Scientist: The target is the thiamine biosynthesis protein ThiS from Chloroflexota: MIKIVINGLEQEMPEATTVKSYLDEMGFVGNYVAVAINGNIIDRKSFPEICFSNNDIVEIVRPVGGG

The starting binder is this nanobody: QVQLVESGGGLVQAGGSLRLSCAASGRIFSLFNFGWFRQAQGKEREFVATISAGSGTTYYTNSVKGRFTISRDDATNTVYLQMNSLKPEDTAIYYCAAAPAVIGFNEDDEEDYNYWGQGTQVTVSS

Modelled complex:
Amino acid sequence: MIKIVINGLEQEMPEATTVKSYLDEMGFVGNYVAVAINGNIIDRKSFPEICFSNNDIVEIVRPVGGG
Amino acid sequence: QVQLVESGGGLVQAGGSLRLSCAASGRIFSLFNFGWFRQAQGKEREFVATISAGSGTTYYTNSVKGRFTISRDDATNTVYLQMNSLKPEDTAIYYCAAAPAVIGFNEDDEEDYNYWGQGTQVTVSS
């Protein structure tokens, strides 16, 4: 289990949890979001490959101007 | 992955009270914002109330402030809507909705909510 902070909420999750697996579990399918890990914006094509690490600070943001 | 099931609707006289429940399944509860929406016959679905993940901050549409209270119980994965001083105008199908916490979330916009229950009918007779 790792501990990370996503949008200010502390969470525990399995090691090797990918960005894509997290977004799918939470239901972001069909909703476009930007993801930053420790201040670094993650390319959407990398979501299936990049795993969260212990103590990561993550921001998930909806694009401005959406409905 | 997430299922929401509303219950507690029914027929009640004006001035009465009902408590709606929304049972959530999955790894959902502490990380999600929840809302209640309602749809009266012949009208568009409208926002009623929301409760945020984390802080539990609540927002209400003006017509229900002071009469309705949204709450959540993280131990039982259940969201409630306590409806007091009911009016015939409150008659509608009530829907529970959920959205993961995200920066830029618009609480009163149904398009921001990802998961929806089937609805429960509330009928307030005069």

Where do they meet?

Colleague: The binder's CDR1 loop rests on target Gln11, in a strand, and Met26, in a helix. CDR3 covers target Met26, Gly27 and Phe28 and reaches Asn7 and the stretch from Glu59 to Arg62. Numbering is sequential along each chain, not an antibody scheme. Every structure and outcome here comes from computation rather than experiment.

Scientist: The first round swaps two CDR1 residues and one in CDR3. How does I28W/L31H/V102L stack up against the starting sequence?

Colleague: Far ahead in predicted binding, so it becomes the parent sequence. Binder Ile28 had no steady contact, whereas tryptophan spreads over target Met13, Pro14, Tyr22, Glu25 and Met26. Binder His31 keeps leucine's packing on target Gln11 and Met26 and adds hydrogen bonds to Gln11, Tyr22 and the Glu12 backbone. Binder Leu102 keeps only target Phe28 among valine's partners. The two rings plausibly suit this partly greasy, partly polar patch, though no swap is isolated.

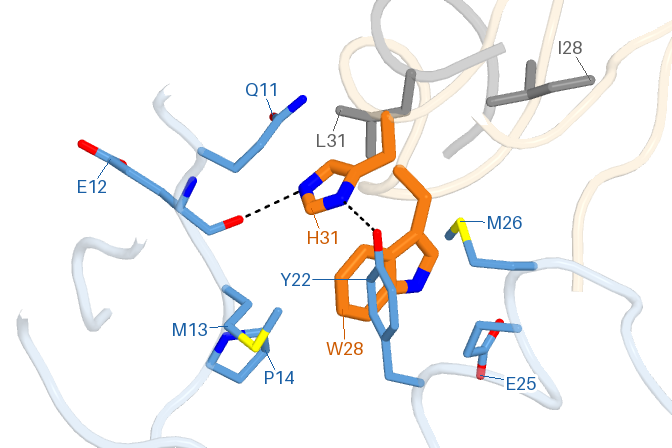
L31H and I28W by target Gln11, Tyr22 and Met26, with old side chains gray, new ones orange and target residues blue. Here and below, any dashes link polar atoms that lie close in one sampled model; the text follows the consensus of the predictions, so the two can differ.

Scientist: Would G54K/A101V/D112K/N114R bind more weakly than the parent sequence, or more strongly?

Colleague: More weakly, the prediction says. In CDR3, Lys112 loses aspartate's salt bridge to target Arg62, Arg114 brings positive charge near that same arginine, and Val101 lacks alanine's backbone bond to target Asn7. In CDR2, Lys54 gains a bond to the target's Glu10 backbone. Charge mismatch around Arg62 probably contributes.

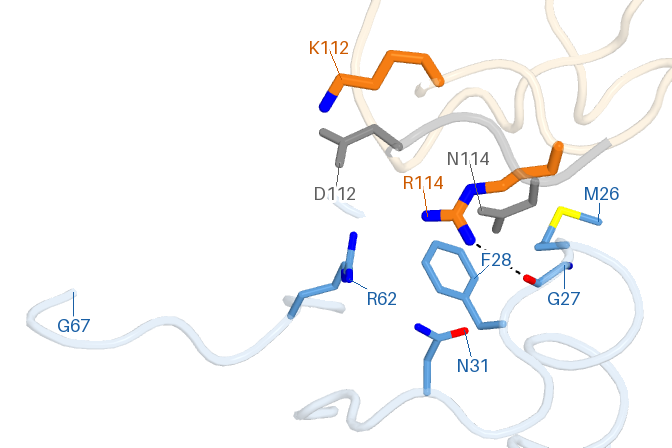
N114R and D112K near target Gly27, Phe28 and Arg62.

Scientist: In the model, does F32Y/P100V/Y115D tighten or loosen the complex?

Colleague: It loosens it greatly. Tyr115 in CDR3 lay against target Glu25, Met26 and Gly27 and hydrogen-bonded to the backbone there; aspartate holds nothing steadily. Binder Tyr32, in CDR1, and Val100, in CDR3, retain their predecessors' packing, so the missing ring at 115 is the likeliest cause.

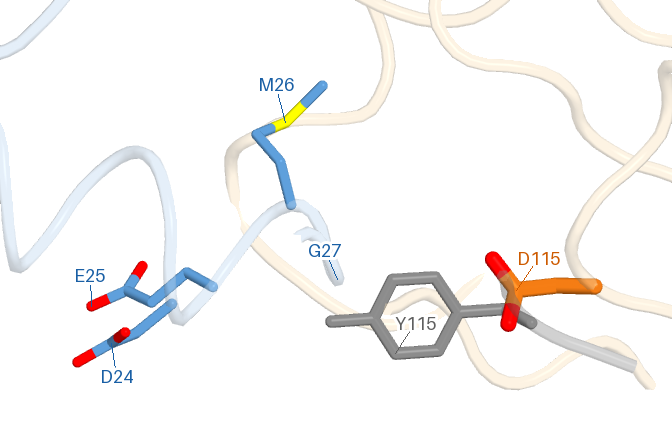
Y115D beside target Asp24 through Gly27.

Scientist: Is binding lost with D112S/Y115I?

Colleague: Yes, predicted binding declines. Binder Ser112 gives up the salt bridge to target Arg62, and binder Ile115 retains only the packing on target Gly27. Either the missing charge or the reduced coverage could be responsible.

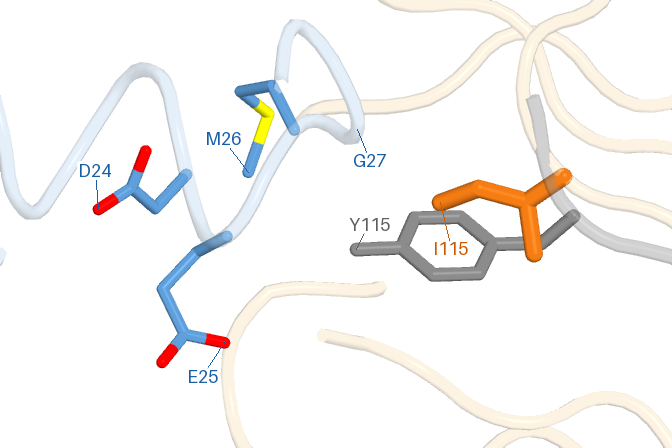
Y115I beside target Asp24 through Gly27.

Scientist: Pick the word for binding with H31F/N114Y: stronger or weaker?

Colleague: Much weaker, as predicted, and there is no reliable pose to inspect. Phenylalanine cannot make the side-chain hydrogen bonds of binder His31, and tyrosine may fit poorly where binder Asn114 bonded to the target's Met26 and Gly27 backbone. Both ideas are inferred from the parent sequence.

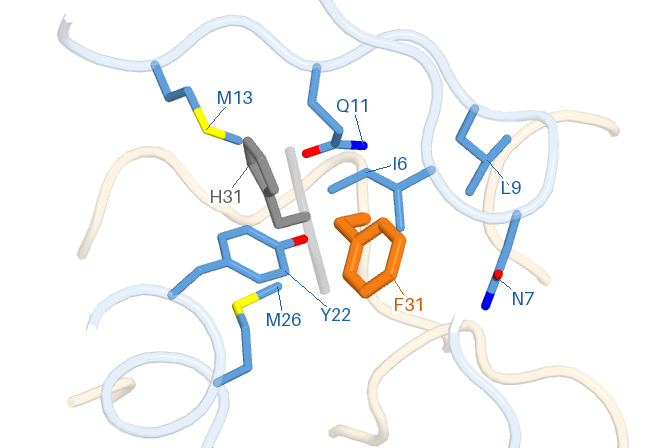
H31F with target Gln11, Tyr22 and Met26.

Scientist: How does W28R/A53L compare with the parent sequence?

Colleague: It is predicted to fall far behind. Binder Arg28 forms a salt bridge with target Glu25 and bonds to Gln11 and Glu12, but abandons tryptophan's packing on Met13, Pro14 and Tyr22. Leu53 in CDR2 settles against target Leu9, which alanine only grazed. The new contacts seem a poor trade for a broad ring.

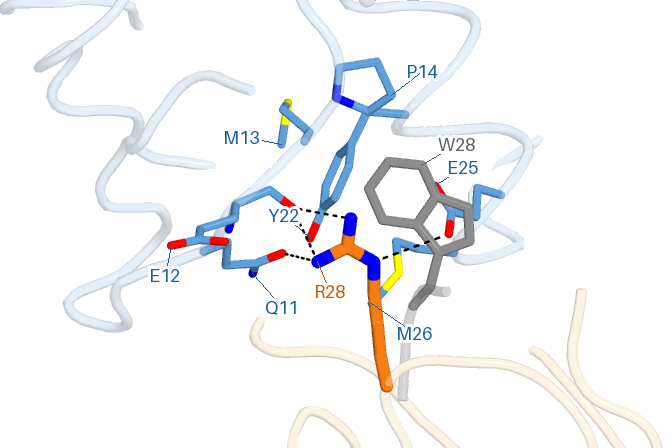
W28R among target Met13, Pro14, Tyr22 and Glu25.

Scientist: Would R27E/H31Q/F32Y, all in CDR1, bind more weakly or more strongly?

Colleague: Far more weakly, by the computation. Binder Glu27 loses arginine's contact with target Pro14. Binder Gln31 still bonds to target Gln11 but leaves Tyr22 and Met26 for Leu9 and Glu10, suggesting that polarity alone cannot replace histidine. Binder Tyr32 adds a bond to the target's Met26 backbone without rescuing the combination.

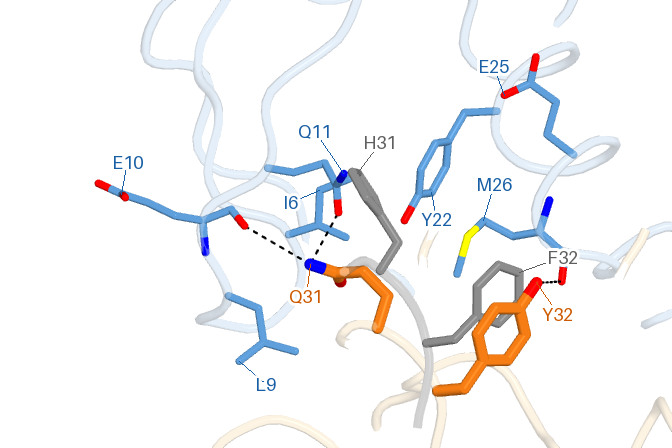
H31Q and F32Y near target Leu9, Gln11, Tyr22 and Met26.

Scientist: Does D109N/N114D, in CDR3, tighten or loosen the modelled complex?

Colleague: It loosens it considerably. Binder position 109 has no steady partner either way. Binder Asp114 gains a salt bridge to target Arg62 but drops asparagine's bonds to the Met26 and Gly27 backbone, and CDR1 contacts shift too. Those backbone bonds may be worth more than another charge pair.

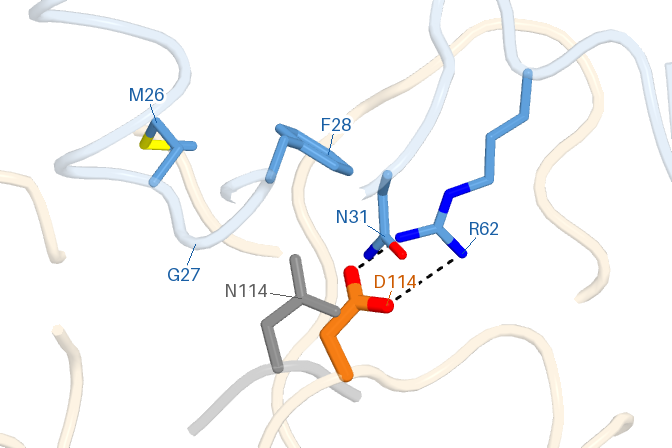
N114D near target Met26, Gly27 and Arg62.

Scientist: Is binding lost with H31N/N114G?

Colleague: Yes, predicted binding drops sharply. Binder Asn31 merely rests on target Gln11, without histidine's hydrogen bonds, and binder Gly114 only brushes target Gly27 and Val29. Both shorter residues appear to leave useful contacts unmade.

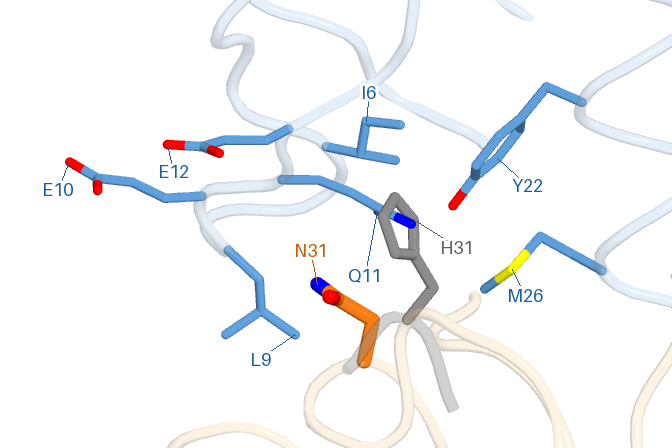
H31N by target Gln11, Glu12, Tyr22 and Met26.

Scientist: Which word fits S30T/Y115F, stronger or weaker?

Colleague: Stronger in the prediction, and it becomes the parent sequence. Thr30 in CDR1 keeps serine's hydrogen bonds to target Gln11. Binder Phe115 loses tyrosine's hydrogen bonds but still covers target Met26 and Gly27, while the binder's framework Gln1 picks up the target's Asp24 backbone. The hydroxyl at 115 looks dispensable, though either swap could supply the gain.

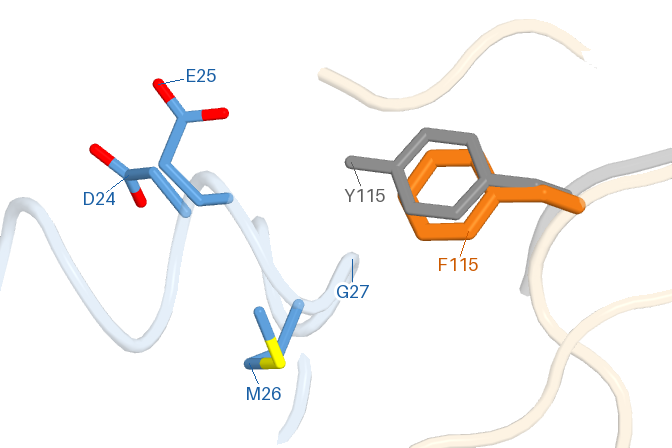
Y115F beside target Asp24 through Gly27.

Scientist: How does S52R/I103V/G104E/N106R stack up against that parent sequence?

Colleague: Ahead on predicted binding, so all four swaps carry forward. Positions 52 in CDR2 and 106 in CDR3 have no steady contact before or after. Binder Val103 only grazes target Asn7, where isoleucine packed, and binder Glu104 just reaches target Arg62, which glycine did not. Charge attraction might help, but the contacts don't really explain this gain.

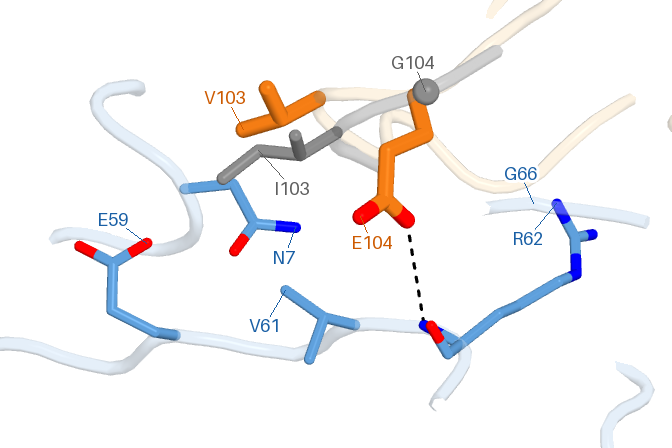
I103V and G104E near target Asn7, Val61 and Arg62.

Scientist: Would G54I/V103T/F115K bind more weakly or more strongly?

Colleague: Much more weakly is the expectation. Binder Lys115 loses the ring's hold on target Met26 and Gly27, and neighboring Asn114 stops packing on Gly27. That probably outweighs the new contact of binder Ile54 with target Leu9 and Gln11. Binder Thr103, like valine, hardly meets target Asn7.

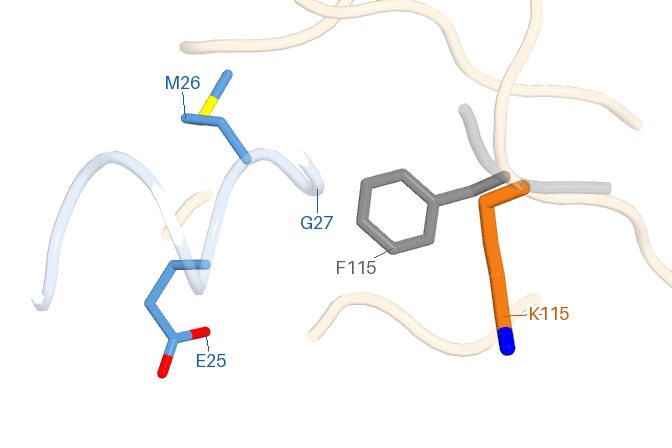
F115K beside target Glu25, Met26 and Gly27.

Scientist: In the model, does F32D/V103A tighten or loosen the complex?

Colleague: It loosens it severely, leaving no trustworthy pose. Binder Phe32 sat on target Met26, while binder Val103 made little contact. Putting a charge against that greasy methionine is the more plausible problem.

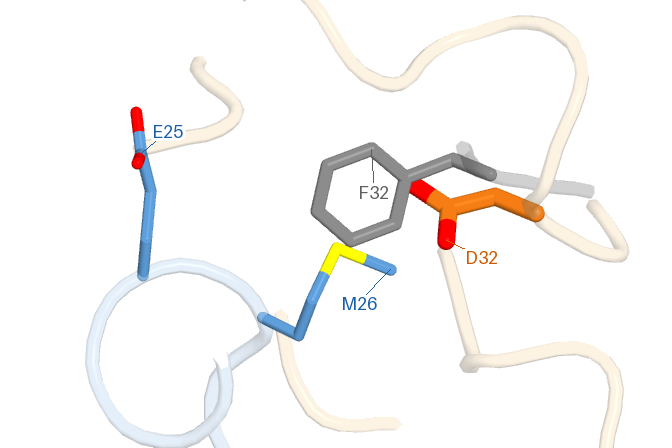
F32D with target Glu25 and Met26.

Scientist: Is binding lost with L102V/E104P?

Colleague: Yes, a large decline is predicted. Binder Leu102 packs against target Phe28, Ile60 and Arg62 in this parent sequence; valine instead meets Ile6, Asn7 and Gln11. Binder Pro104 has no steady partner, and binder Thr30 loses its bonds to target Gln11. Valine reached the Phe28 patch in the starting design, so proline may be redirecting the loop.

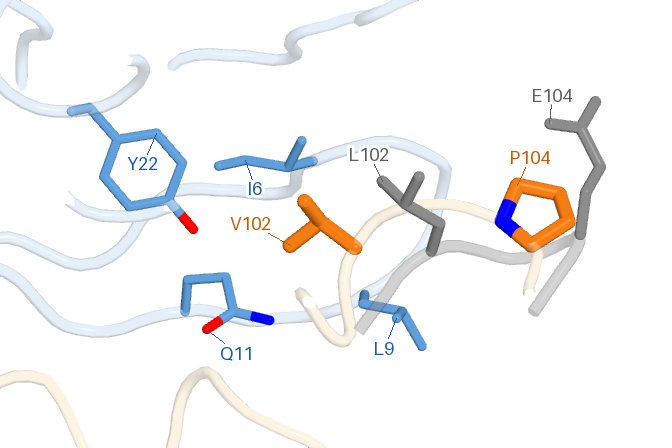
L102V and E104P near target Ile6, Leu9 and Gln11, with the old binder laid onto the new pose.

Scientist: Pick the word for R27G/W28Y/F32Y/F115S: stronger or weaker?

Colleague: Weaker, by a wide predicted margin. Binder Gly27 lets go of target Pro14, and binder Tyr28 keeps target Tyr22, Glu25 and Met26 but misses Met13 and Pro14. Binder Tyr32 stays on target Met26, while binder Ser115 loses its contacts. The combined loss of packing is the likely cost.

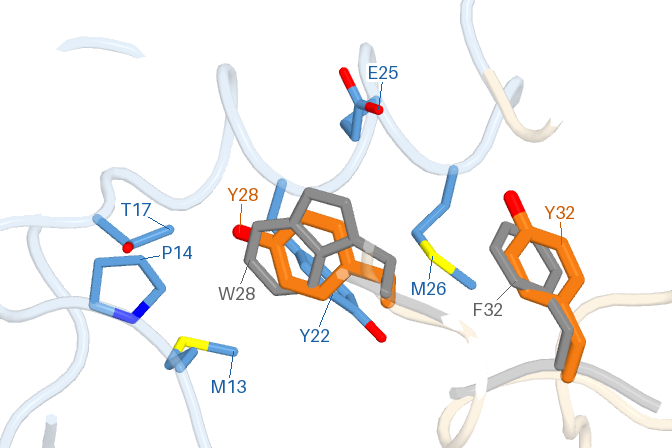
W28Y and F32Y among target Met13, Pro14, Tyr22 and Met26.

Scientist: How does R27L/W28Y/P100D/A101H fare against the parent sequence?

Colleague: Far behind in the prediction, with no dependable placement. Binder Pro100 lay on target Met26 and Phe28, a nonpolar surface unlikely to welcome aspartate. The round also replaces binder Arg27 and Trp28, both on target Pro14, and enlarges binder Ala101 near target Asn7 and Leu9, so the cause stays open.

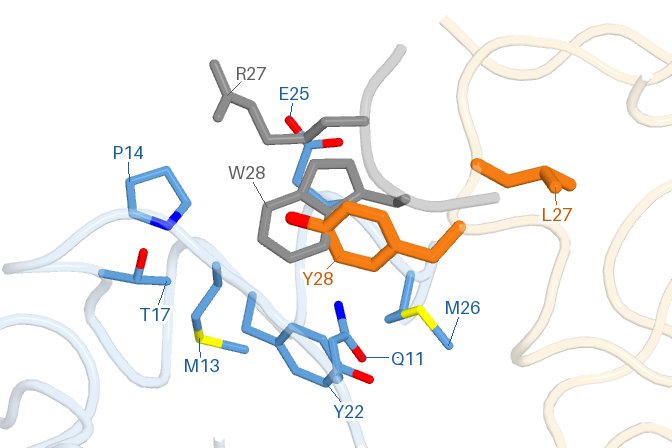
W28Y and R27L with target Met13, Pro14, Tyr22 and Glu25.

Scientist: Would T30N/F32I bind more weakly or more strongly?

Colleague: Far more weakly, as computed, and the pose is again uncertain. Asparagine may disturb the bonds from binder Thr30 to target Gln11, and branched isoleucine may cover target Met26 less well than binder Phe32 did.

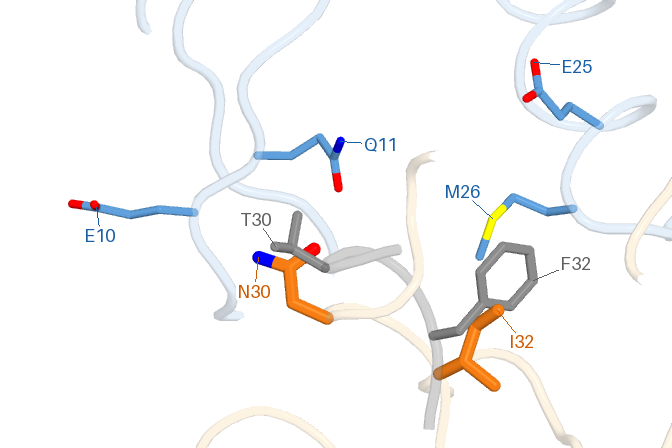
F32I and T30N with target Gln11 and Met26.

Scientist: Which design comes out best overall?

Colleague: The one carrying I28W/S30T/L31H/S52R/V102L/I103V/G104E/N106R/Y115F. It is predicted to bind far better than the start, with a confidently modelled interface. Its sequence is: QVQLVESGGGLVQAGGSLRLSCAASGRWFTHFNFGWFRQAQGKEREFVATIRAGSGTTYYTNSVKGRFTISRDDATNTVYLQMNSLKPEDTAIYYCAAAPALVEFREDDEEDYNFWGQGTQVTVSS

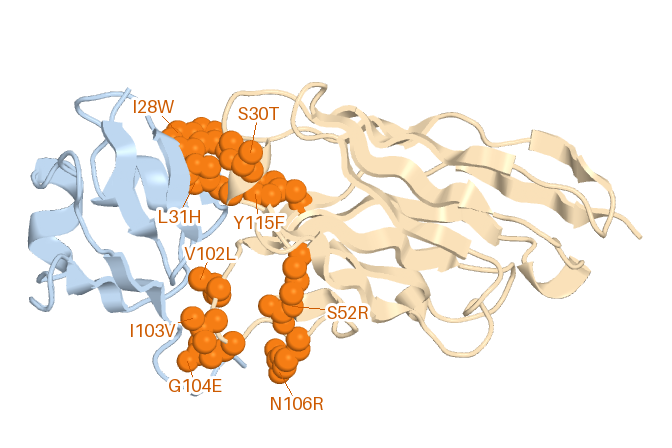
The whole final complex, with the target pale blue, the binder pale orange and side chains that differ from the start as orange spheres.

Scientist: So what does this target want from a binder?

Colleague: The predictions favor surrounding target Met26 with rings: binder Trp28, His31, Phe32, Pro100 and Phe115. Position 28 does best with an aromatic broad enough to reach target Met13 and Pro14, and 31 with a ring that hydrogen-bonds to target Gln11 and Tyr22. Either phenylalanine or tyrosine serves at 115.

Around that core, they favor a small hydroxyl residue at binder 30 for target Gln11, leucine at 102 for target Phe28 and Ile60, aspartate at 112 for target Arg62, and asparagine at 114 for the target backbone near Met26.

They disfavor charged or smaller replacements for the core rings, positive charge facing target Arg62, and possibly proline at binder 104. Since every round combines swaps, each of these preferences remains an inference.